# Tuning an antibody Fv against a SET domain methyltransferase

The starting design was an antibody Fv set across two loops and neighbouring strands of a SET domain-containing protein-lysine N-methyltransferase from an Acidimicrobiia bacterium. All structures and binding effects here came from computation, not experiment.

Target: MPPPPTDEIASTTRTYVAPSPYGGRGVFAAEPIAAGEVVEVAPVLVVEADEIEALNGTALRDHWYGWGDDGDAAVGLGHASLYNHAADPSCDYEAHDTIDALVLVARRAIAVDEELTIDYTGGGVNELWFDPR

Starting design, numbered sequentially along each chain: VH: QVQLVQSGAEVKKPGSSVKVSCKASGGDDSFGNYYISWVRQAPGQGLEWMGGINPSVGIANYAQKFQGRVTITADESTSTAYMELSSLRSEDTAVYYCARGKAGEKDNVWGQGTTVTVSS VL: DIQMTQSPSSVSTSVGDRVTITCRASQDIYNYLAWYQQKPGKAPKLLIYDADTLQSGVPSRFSGSGSGTDFTLTISTLQPEDFATYYCQQMYSLPFTFGGGTKVDIK

The predicted pose of the binder on its target:
């Protein structure tokens, strides 16, 4: 049995993680991305509201999103918990319609190697709970 | 060869809502791979982008002018996008187009247009 | 939002003339600009994408140029079927705004 084509794996990854001028690590475009395109569909791990205090006692304190209407949290897998903040972000993010996932969509055209950013305040809708650097 | 076929003309009273459909048919392409925009044109006026949707994930974007009055959705199982405009006024009398395509895409396709007339 | 200023708003001209239509963006949109032709009662038709790339099936008398903020559509030798309204649209950033249009009429 031949192995799966290696291009199948590459075709699913549009972003990469590297050191960021914003501090720490950031998420960067691995290829050009047009406005309106999906950048990433990232599965999340949902953490119920009564478990958030425990979550905040770990390294994940600054790496979760508010989720649903009951005060739950979501930890983004893939690169979703590593995007840095900008007030004029390159990406929007929303919960997926039907699965436990975050969807990141380009607000504008993005060049290869450009850092991808989100607005941690969610434009006043879904906020990240921690202070951006 | 993909085609976008829109629902028929509508006559509406002020204060009501209208929902226009846009069905993709033909071609080999997955409906969810293409951004669908809604564009309107009032009589004698220019083209106005209203909003659009990425059907694969159900994420819609709206021009500020229409925020709060327009809802754009898509159904991958039927290859159909929808635009609903509420609280209609006479100024909403226009032809409403759906179009698919994104930057750099040579396969830009437009629906035939749907005339919406708002009159008392 | 990116404002697209298109000029002139109309031009009266004759078959065989060279027609130049301009579009100016309020910020850098690089080459993310499309040009459309629209005839009465019809949907717009894509002529040019990426500022200067001619869509398949569009006659070579149409050309586009420019980058950044200033863009031009040129019809080198106007034909009878070219009397129409022309629109630019920026495709760089949502919302994808249109210019106000240029009506090309017979003199």

VH Tyr35, Asn54 and Lys102, with VL Phe96, met the target's Ala35–Glu37 loop. VH Val57 and Ile59 lay over a largely nonpolar patch around target Val38, Val103 and Val105. VL Tyr32 and residues 92–94 ran along the target's Arg107–Ala109 loop. Each mutant was built on the incumbent, the best design up to then, and compared with it.

## 1. VL M91F/S93T

In CDR-L3, Met91 only grazed target Ala35, while Ser93 packed against target Arg108. The pair was a predicted downgrade to binding. No reliable pose emerged. A rigid ring or an added β-branch may have crowded the loop, but the two could not be separated.

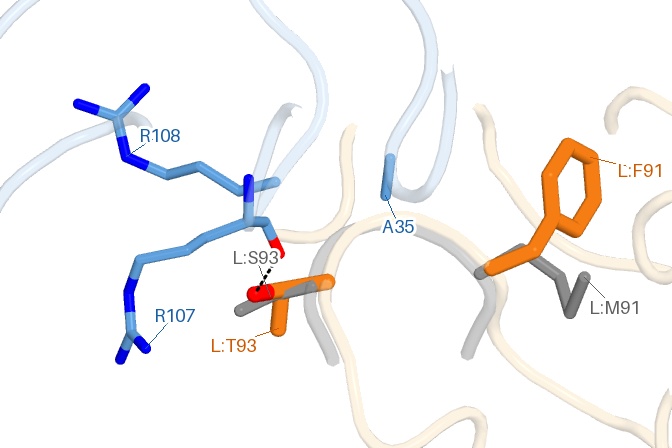
VL M91F/S93T near target Ala35, Arg107 and Arg108, with old side chains gray, new ones orange and target residues blue. In every panel, a dashed line is a polar contact in that particular model; the text counts only contacts that most of the models share.

## 2. VH Y35N

Tyr35 of CDR-H1 rested on target Gly36. What this replacement did was sharply reduce predicted binding, leaving the complex without a trustworthy placement. Glycine exposes its backbone to a flat ring, and a short amide probably could not cover that surface.

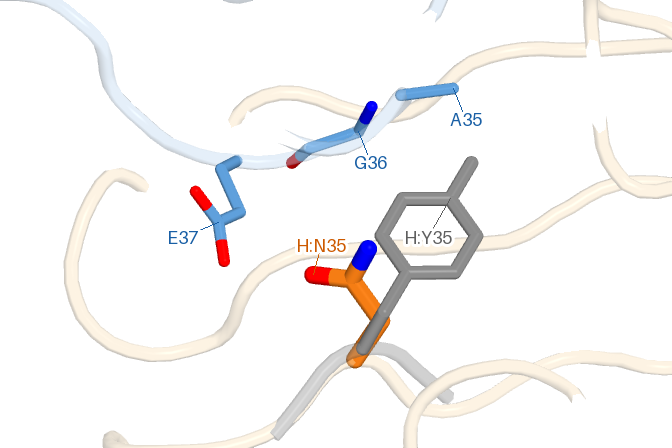
VH Y35N, overlaid on the earlier pose, beside target Ala35, Gly36 and Glu37.

## 3. VH N54F/I59L

In CDR-H2, Asn54 hydrogen-bonded to the backbone of target Gly36, and Ile59 packed on target Glu94, Val103 and Val105. Against the incumbent, the mutant computed far worse. Its pose was uncertain. Phenylalanine cannot make that side-chain hydrogen bond, though leucine's different shape may also have mattered.

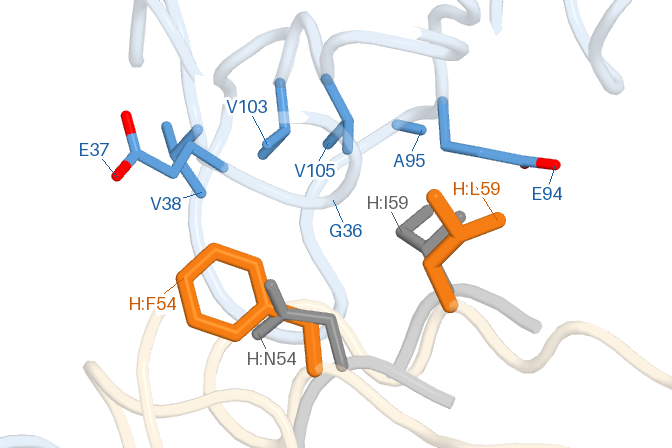
VH N54F/I59L among target Gly36, Val38, Glu94, Val103 and Val105.

## 4. VH Y35H with VL Y32E

VH Tyr35 covered target Gly36, and Tyr32 of CDR-L1 lay against target Ala109. According to the prediction, this mutant bound far worse than the incumbent. It could not be placed with confidence. Both replacements put smaller, more polar groups against small nonpolar residues, plausibly weakening the packing.

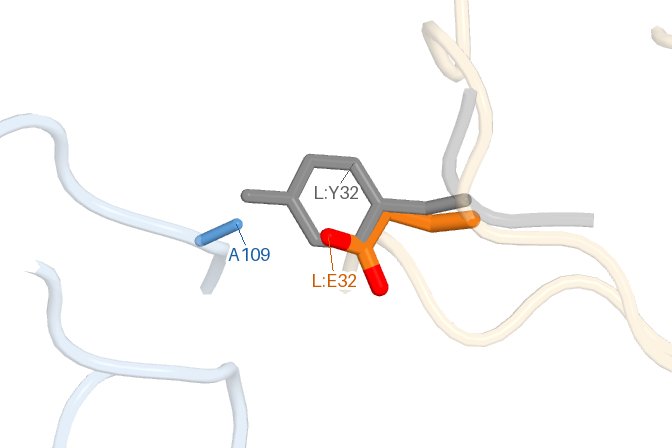
VL Y32E next to target Ala109.

## 5. VH I59F

Ile59 sat on the target's strands, touching Glu94, Val103 and Val105. With this single replacement, predicted affinity rose, and the mutant became the incumbent. Phe59 kept those contacts and also reached target Asp92 and Tyr93. The broad ring probably covered more of the sheet's face than isoleucine could.

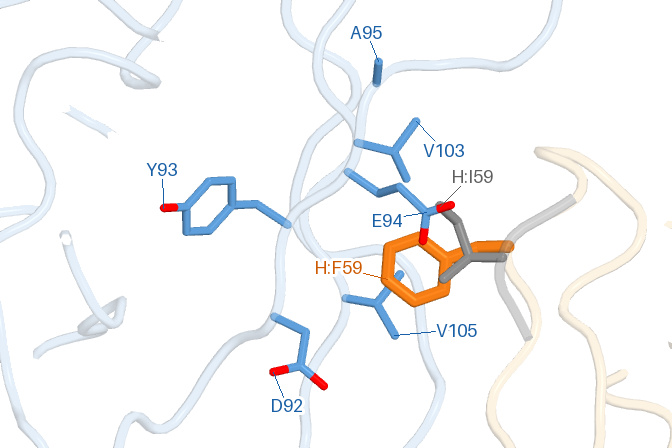
VH I59F over target Asp92, Tyr93, Glu94, Val103 and Val105.

## 6. VH N54T with VL S93D

VH Asn54 bonded to the backbone of target Gly36, and VL Ser93 touched target Arg108. In brief, the prediction was far worse. No dependable pose remained. Aspartate beside arginine looks attractive, but charge pairing needs suitable geometry, and this mutant alone could not show which replacement was responsible.

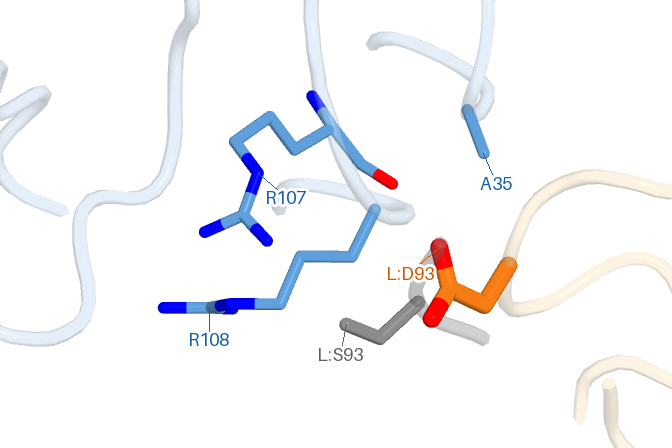
VL S93D near target Ala35, Arg107 and Arg108.

## 7. VH N54T

Here Asn54, the partner of target Gly36, was replaced by itself. This amounted to a downgrade in modelled binding. Thr54 packed on target Val38 instead of making the hydrogen bond, and VH Lys102 lost its salt bridge to target Glu37. Those losses may explain the drop. Since it was milder than in mutant 6, VL S93D had probably added a cost there.

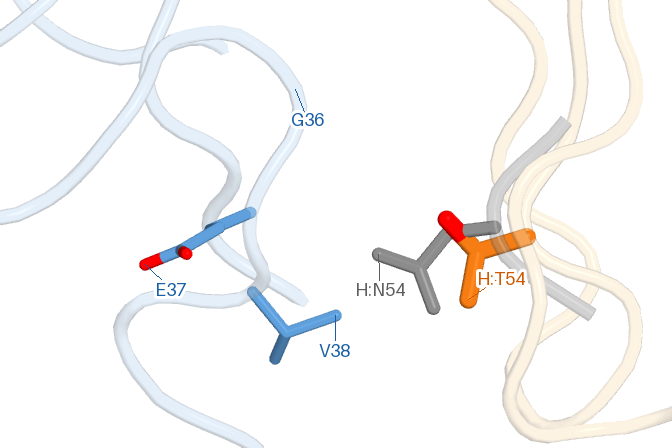
VH N54T beside target Gly36, Glu37 and Val38.

## 8. VH N54T/N108D

The same replacement at the Gly36-binding position was paired with one at Asn108 of CDR-H3, which had no persistent target contact. Together they boosted predicted binding, and both were carried forward.

Thr54 now hydrogen-bonded to the Gly36 backbone. VH Ala103 packed on Gly36 and VH Gly104 made a backbone hydrogen bond with target Ala35, while VH Lys102 left Glu37 altogether. Asp108 still stayed off the target. Given mutant 7, it made the difference in this background, perhaps by reshaping CDR-H3.

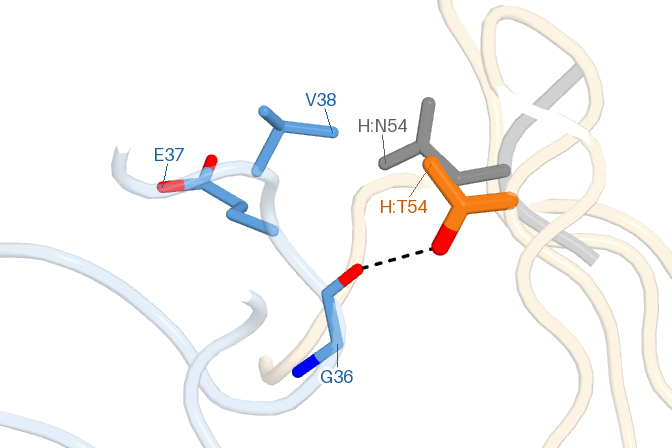
VH N54T against target Gly36, Glu37 and Val38.

## 9. VL L94E

Leu94 of CDR-L3 packed on target Arg107 and shared a backbone hydrogen bond with it. Compared with the incumbent, the computed result was far worse. Glu94 merely brushed Gly36 and Arg107, forming no salt bridge. VH Tyr35 also came off Gly36, and VH Phe59 off target Val103. Leucine's nonpolar packing had apparently helped seat the whole Fv.

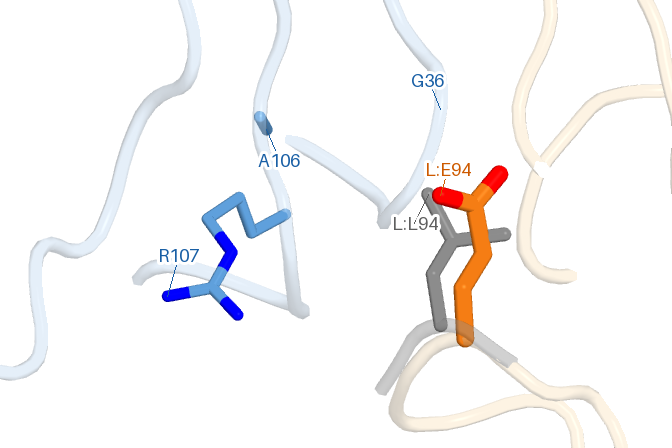
VL L94E near target Gly36, Ala106 and Arg107.

## 10. VH A103E

Ala103 of CDR-H3 lay against target Gly36 and Glu37. The mutant was predicted to bind less well than the incumbent. Glu103 kept both contacts but brought its carboxylate close to that of Glu37, making repulsion the likely cause.

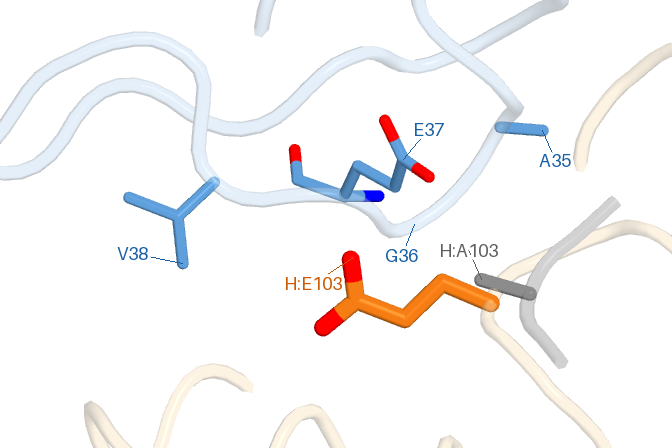
VH A103E facing target Ala35, Gly36, Glu37 and Val38.

## 11. VH F59I/D108N

Phe59 spanned target Asp92–Glu94, Val103 and Val105, while Asp108 made no lasting contact. With both returned to their starting residues, expected affinity fell steeply. No convincing pose was found. This fitted mutants 5 and 8: Thr54 was left with neither the broad ring nor the aspartate that had seemed to support it.

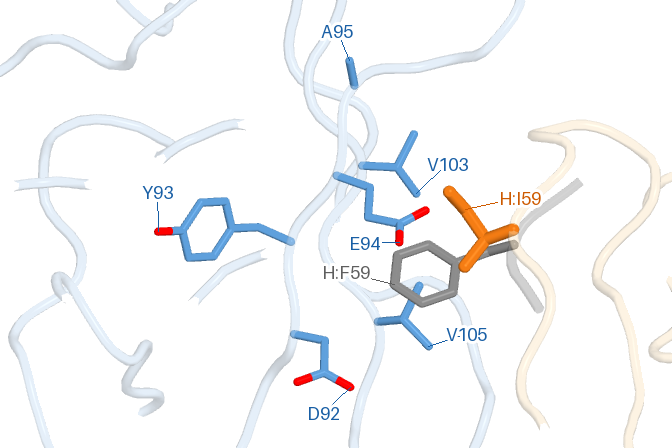
VH F59I over target Asp92, Tyr93, Glu94, Val103 and Val105.

## 12. VH V57L with VL Y92E

VH Val57 packed on target Val38 and Val103. VL Tyr92 packed on target Arg108 and Ala109, with a backbone hydrogen bond to the latter. The short verdict on predicted binding was much worse. The pose was unresolved. Leucine may have overfilled the valine patch, or glutamate may have been a poor substitute for the ring.

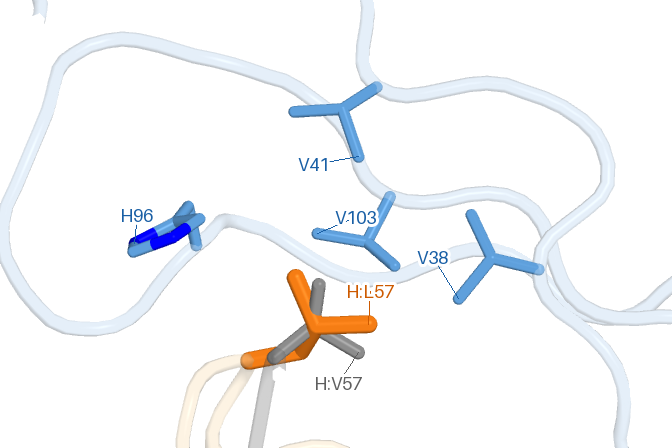
VH V57L among target Val38, Val41, His96 and Val103.

## 13. VL Y32L/Y92K

Both tyrosines lay against target Ala109, with Tyr92 also on Arg108. Replacing them was a large predicted downgrade. Leu32 scarcely reached Ala109, and Lys92 retained only the backbone hydrogen bond. VH Tyr35 lost Gly36 as well. That bond evidently could not make up for the lost packing, and lysine near Arg108 may have added repulsion.

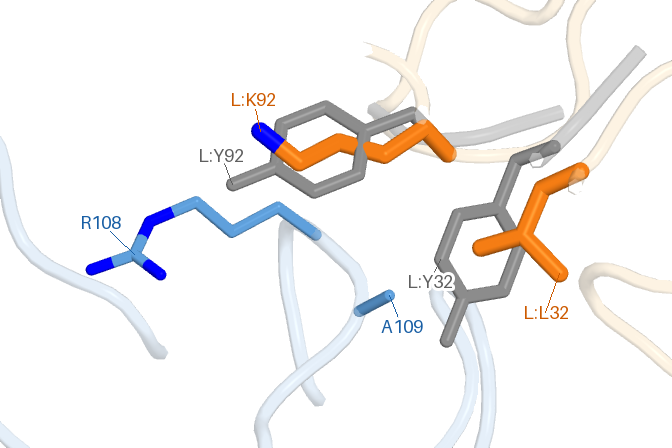
VL Y32L/Y92K beside target Arg108 and Ala109.

## 14. VH N61S with VL F96I

VH Asn61 lightly touched target Asp92, and VL Phe96 packed on target Ala35. The effect was to reduce modelled binding. Neither new residue held a contact, although VH Thr54 picked up target Val38. Both smaller side chains probably fell short of their partners.

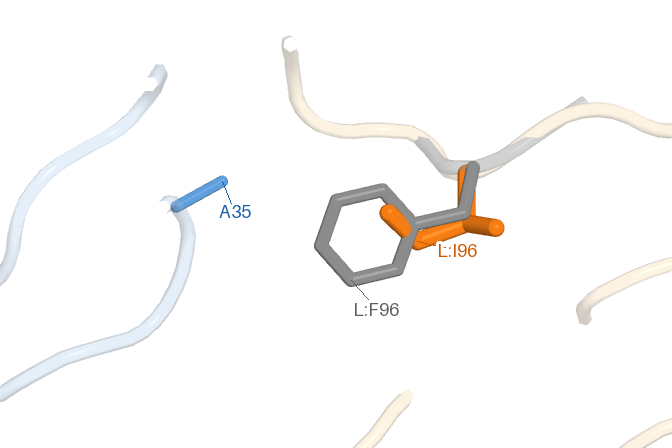
VL F96I near target Ala35.

## 15. VH G104F with VL Y92F

VH Gly104 made a backbone hydrogen bond with target Ala35, and VL Tyr92 lay along target Arg108 and Ala109. Next to the incumbent, this mutant computed far worse and had no credible pose. A bulky side chain could have disrupted CDR-H3 at the glycine, but a role for the tyrosine hydroxyl could not be excluded.

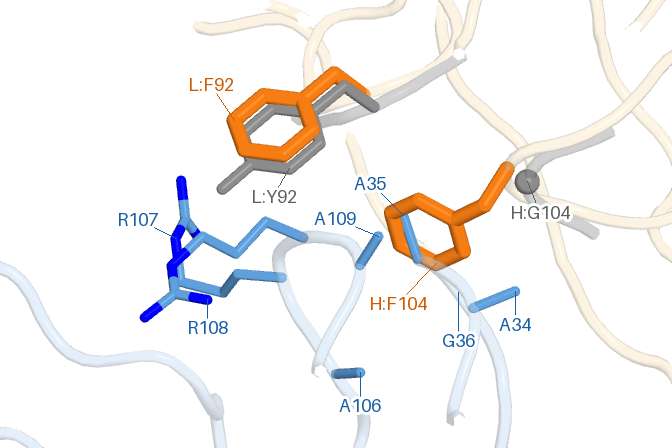
VH G104F and VL Y92F, overlaid on the earlier pose, with target Ala34–Gly36 and Ala106–Ala109.

## 16. VH A103P/K106G

Within CDR-H3, Ala103 touched target Gly36 and Glu37, whereas Lys106 had no regular partner. The prediction had this mutant binding better, and it became the incumbent.

Pro103 packed on Glu37, and Gly106 stayed off the target. VH Asn61 gained a hydrogen bond to target Asp92, while VH Gly104 lost its bond to Ala35. Proline restricts a backbone and glycine frees it, so the pair may have reset the loop. The contacts alone did not explain the gain, and neither replacement was tested singly.

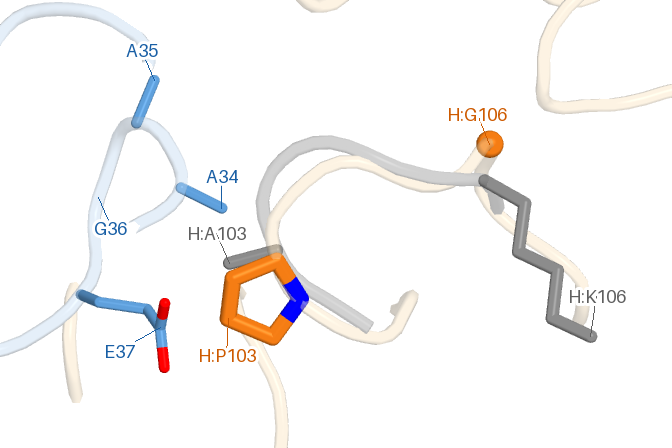
VH A103P/K106G by target Ala34, Ala35, Gly36 and Glu37.

## 17. VH G104A with VL Y92K

VH Gly104 now only skimmed target Ala34 and Ala35, while VL Tyr92 still held Arg108 and Ala109. With these replacements, predicted affinity dropped sharply. Ala104 just grazed Ala34. Lys92 kept the packing and backbone bond to Ala109 but not the Arg108 contact, and VH Asn61 lost its bond to Asp92. Lysine again seemed a poor neighbour for arginine, though the glycine may also have been needed.

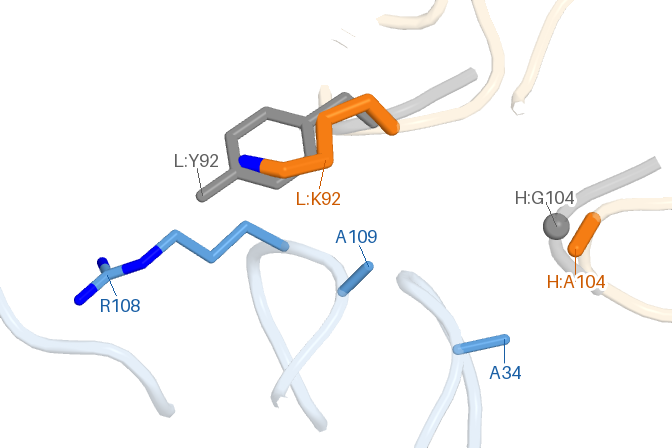
VH G104A and VL Y92K near target Ala34, Arg108 and Ala109.

## The resulting design

Mutant 16 was the best overall, carrying VH N54T/I59F/A103P/K106G/N108D with VL unchanged. It was predicted to bind far better than the starting design, with moderate confidence in the interface.

Final design: VH: QVQLVQSGAEVKKPGSSVKVSCKASGGDDSFGNYYISWVRQAPGQGLEWMGGITPSVGFANYAQKFQGRVTITADESTSTAYMELSSLRSEDTAVYYCARGKPGEGDDVWGQGTTVTVSS VL: DIQMTQSPSSVSTSVGDRVTITCRASQDIYNYLAWYQQKPGKAPKLLIYDADTLQSGVPSRFSGSGSGTDFTLTISTLQPEDFATYYCQQMYSLPFTFGGGTKVDIK

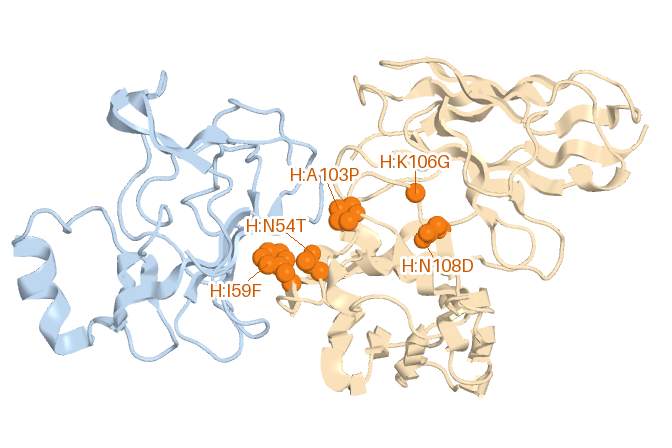
The whole final complex, with the target pale blue, the binder pale orange and the side chains that differ from the start as orange spheres.

## What this target wants

On the target's strands, the predictions favored a broad aromatic at VH 59, with Val57 and the hydrogen-bonding Asn61 retained nearby. At the Ala35–Glu37 loop, they favored rings at VH 35 and VL 96 and a small donor at VH 54 for the Gly36 backbone. Threonine served there only when accompanied by VH Asp108. The favored CDR-H3 combined Pro103, Gly104 and Gly106, and needed no salt bridge to Glu37.

Along Arg107–Ala109, the predictions favored packing and backbone hydrogen bonds, supplied by VL Tyr32, Tyr92, Ser93 and Leu94. Every mutant that put a charge at one of these positions fared much worse, although only L94E was tested alone. The predictions also argued against an acid facing target Glu37, against shrinking the interface rings, and against assuming that an exposed arginine will reward a nearby carboxylate.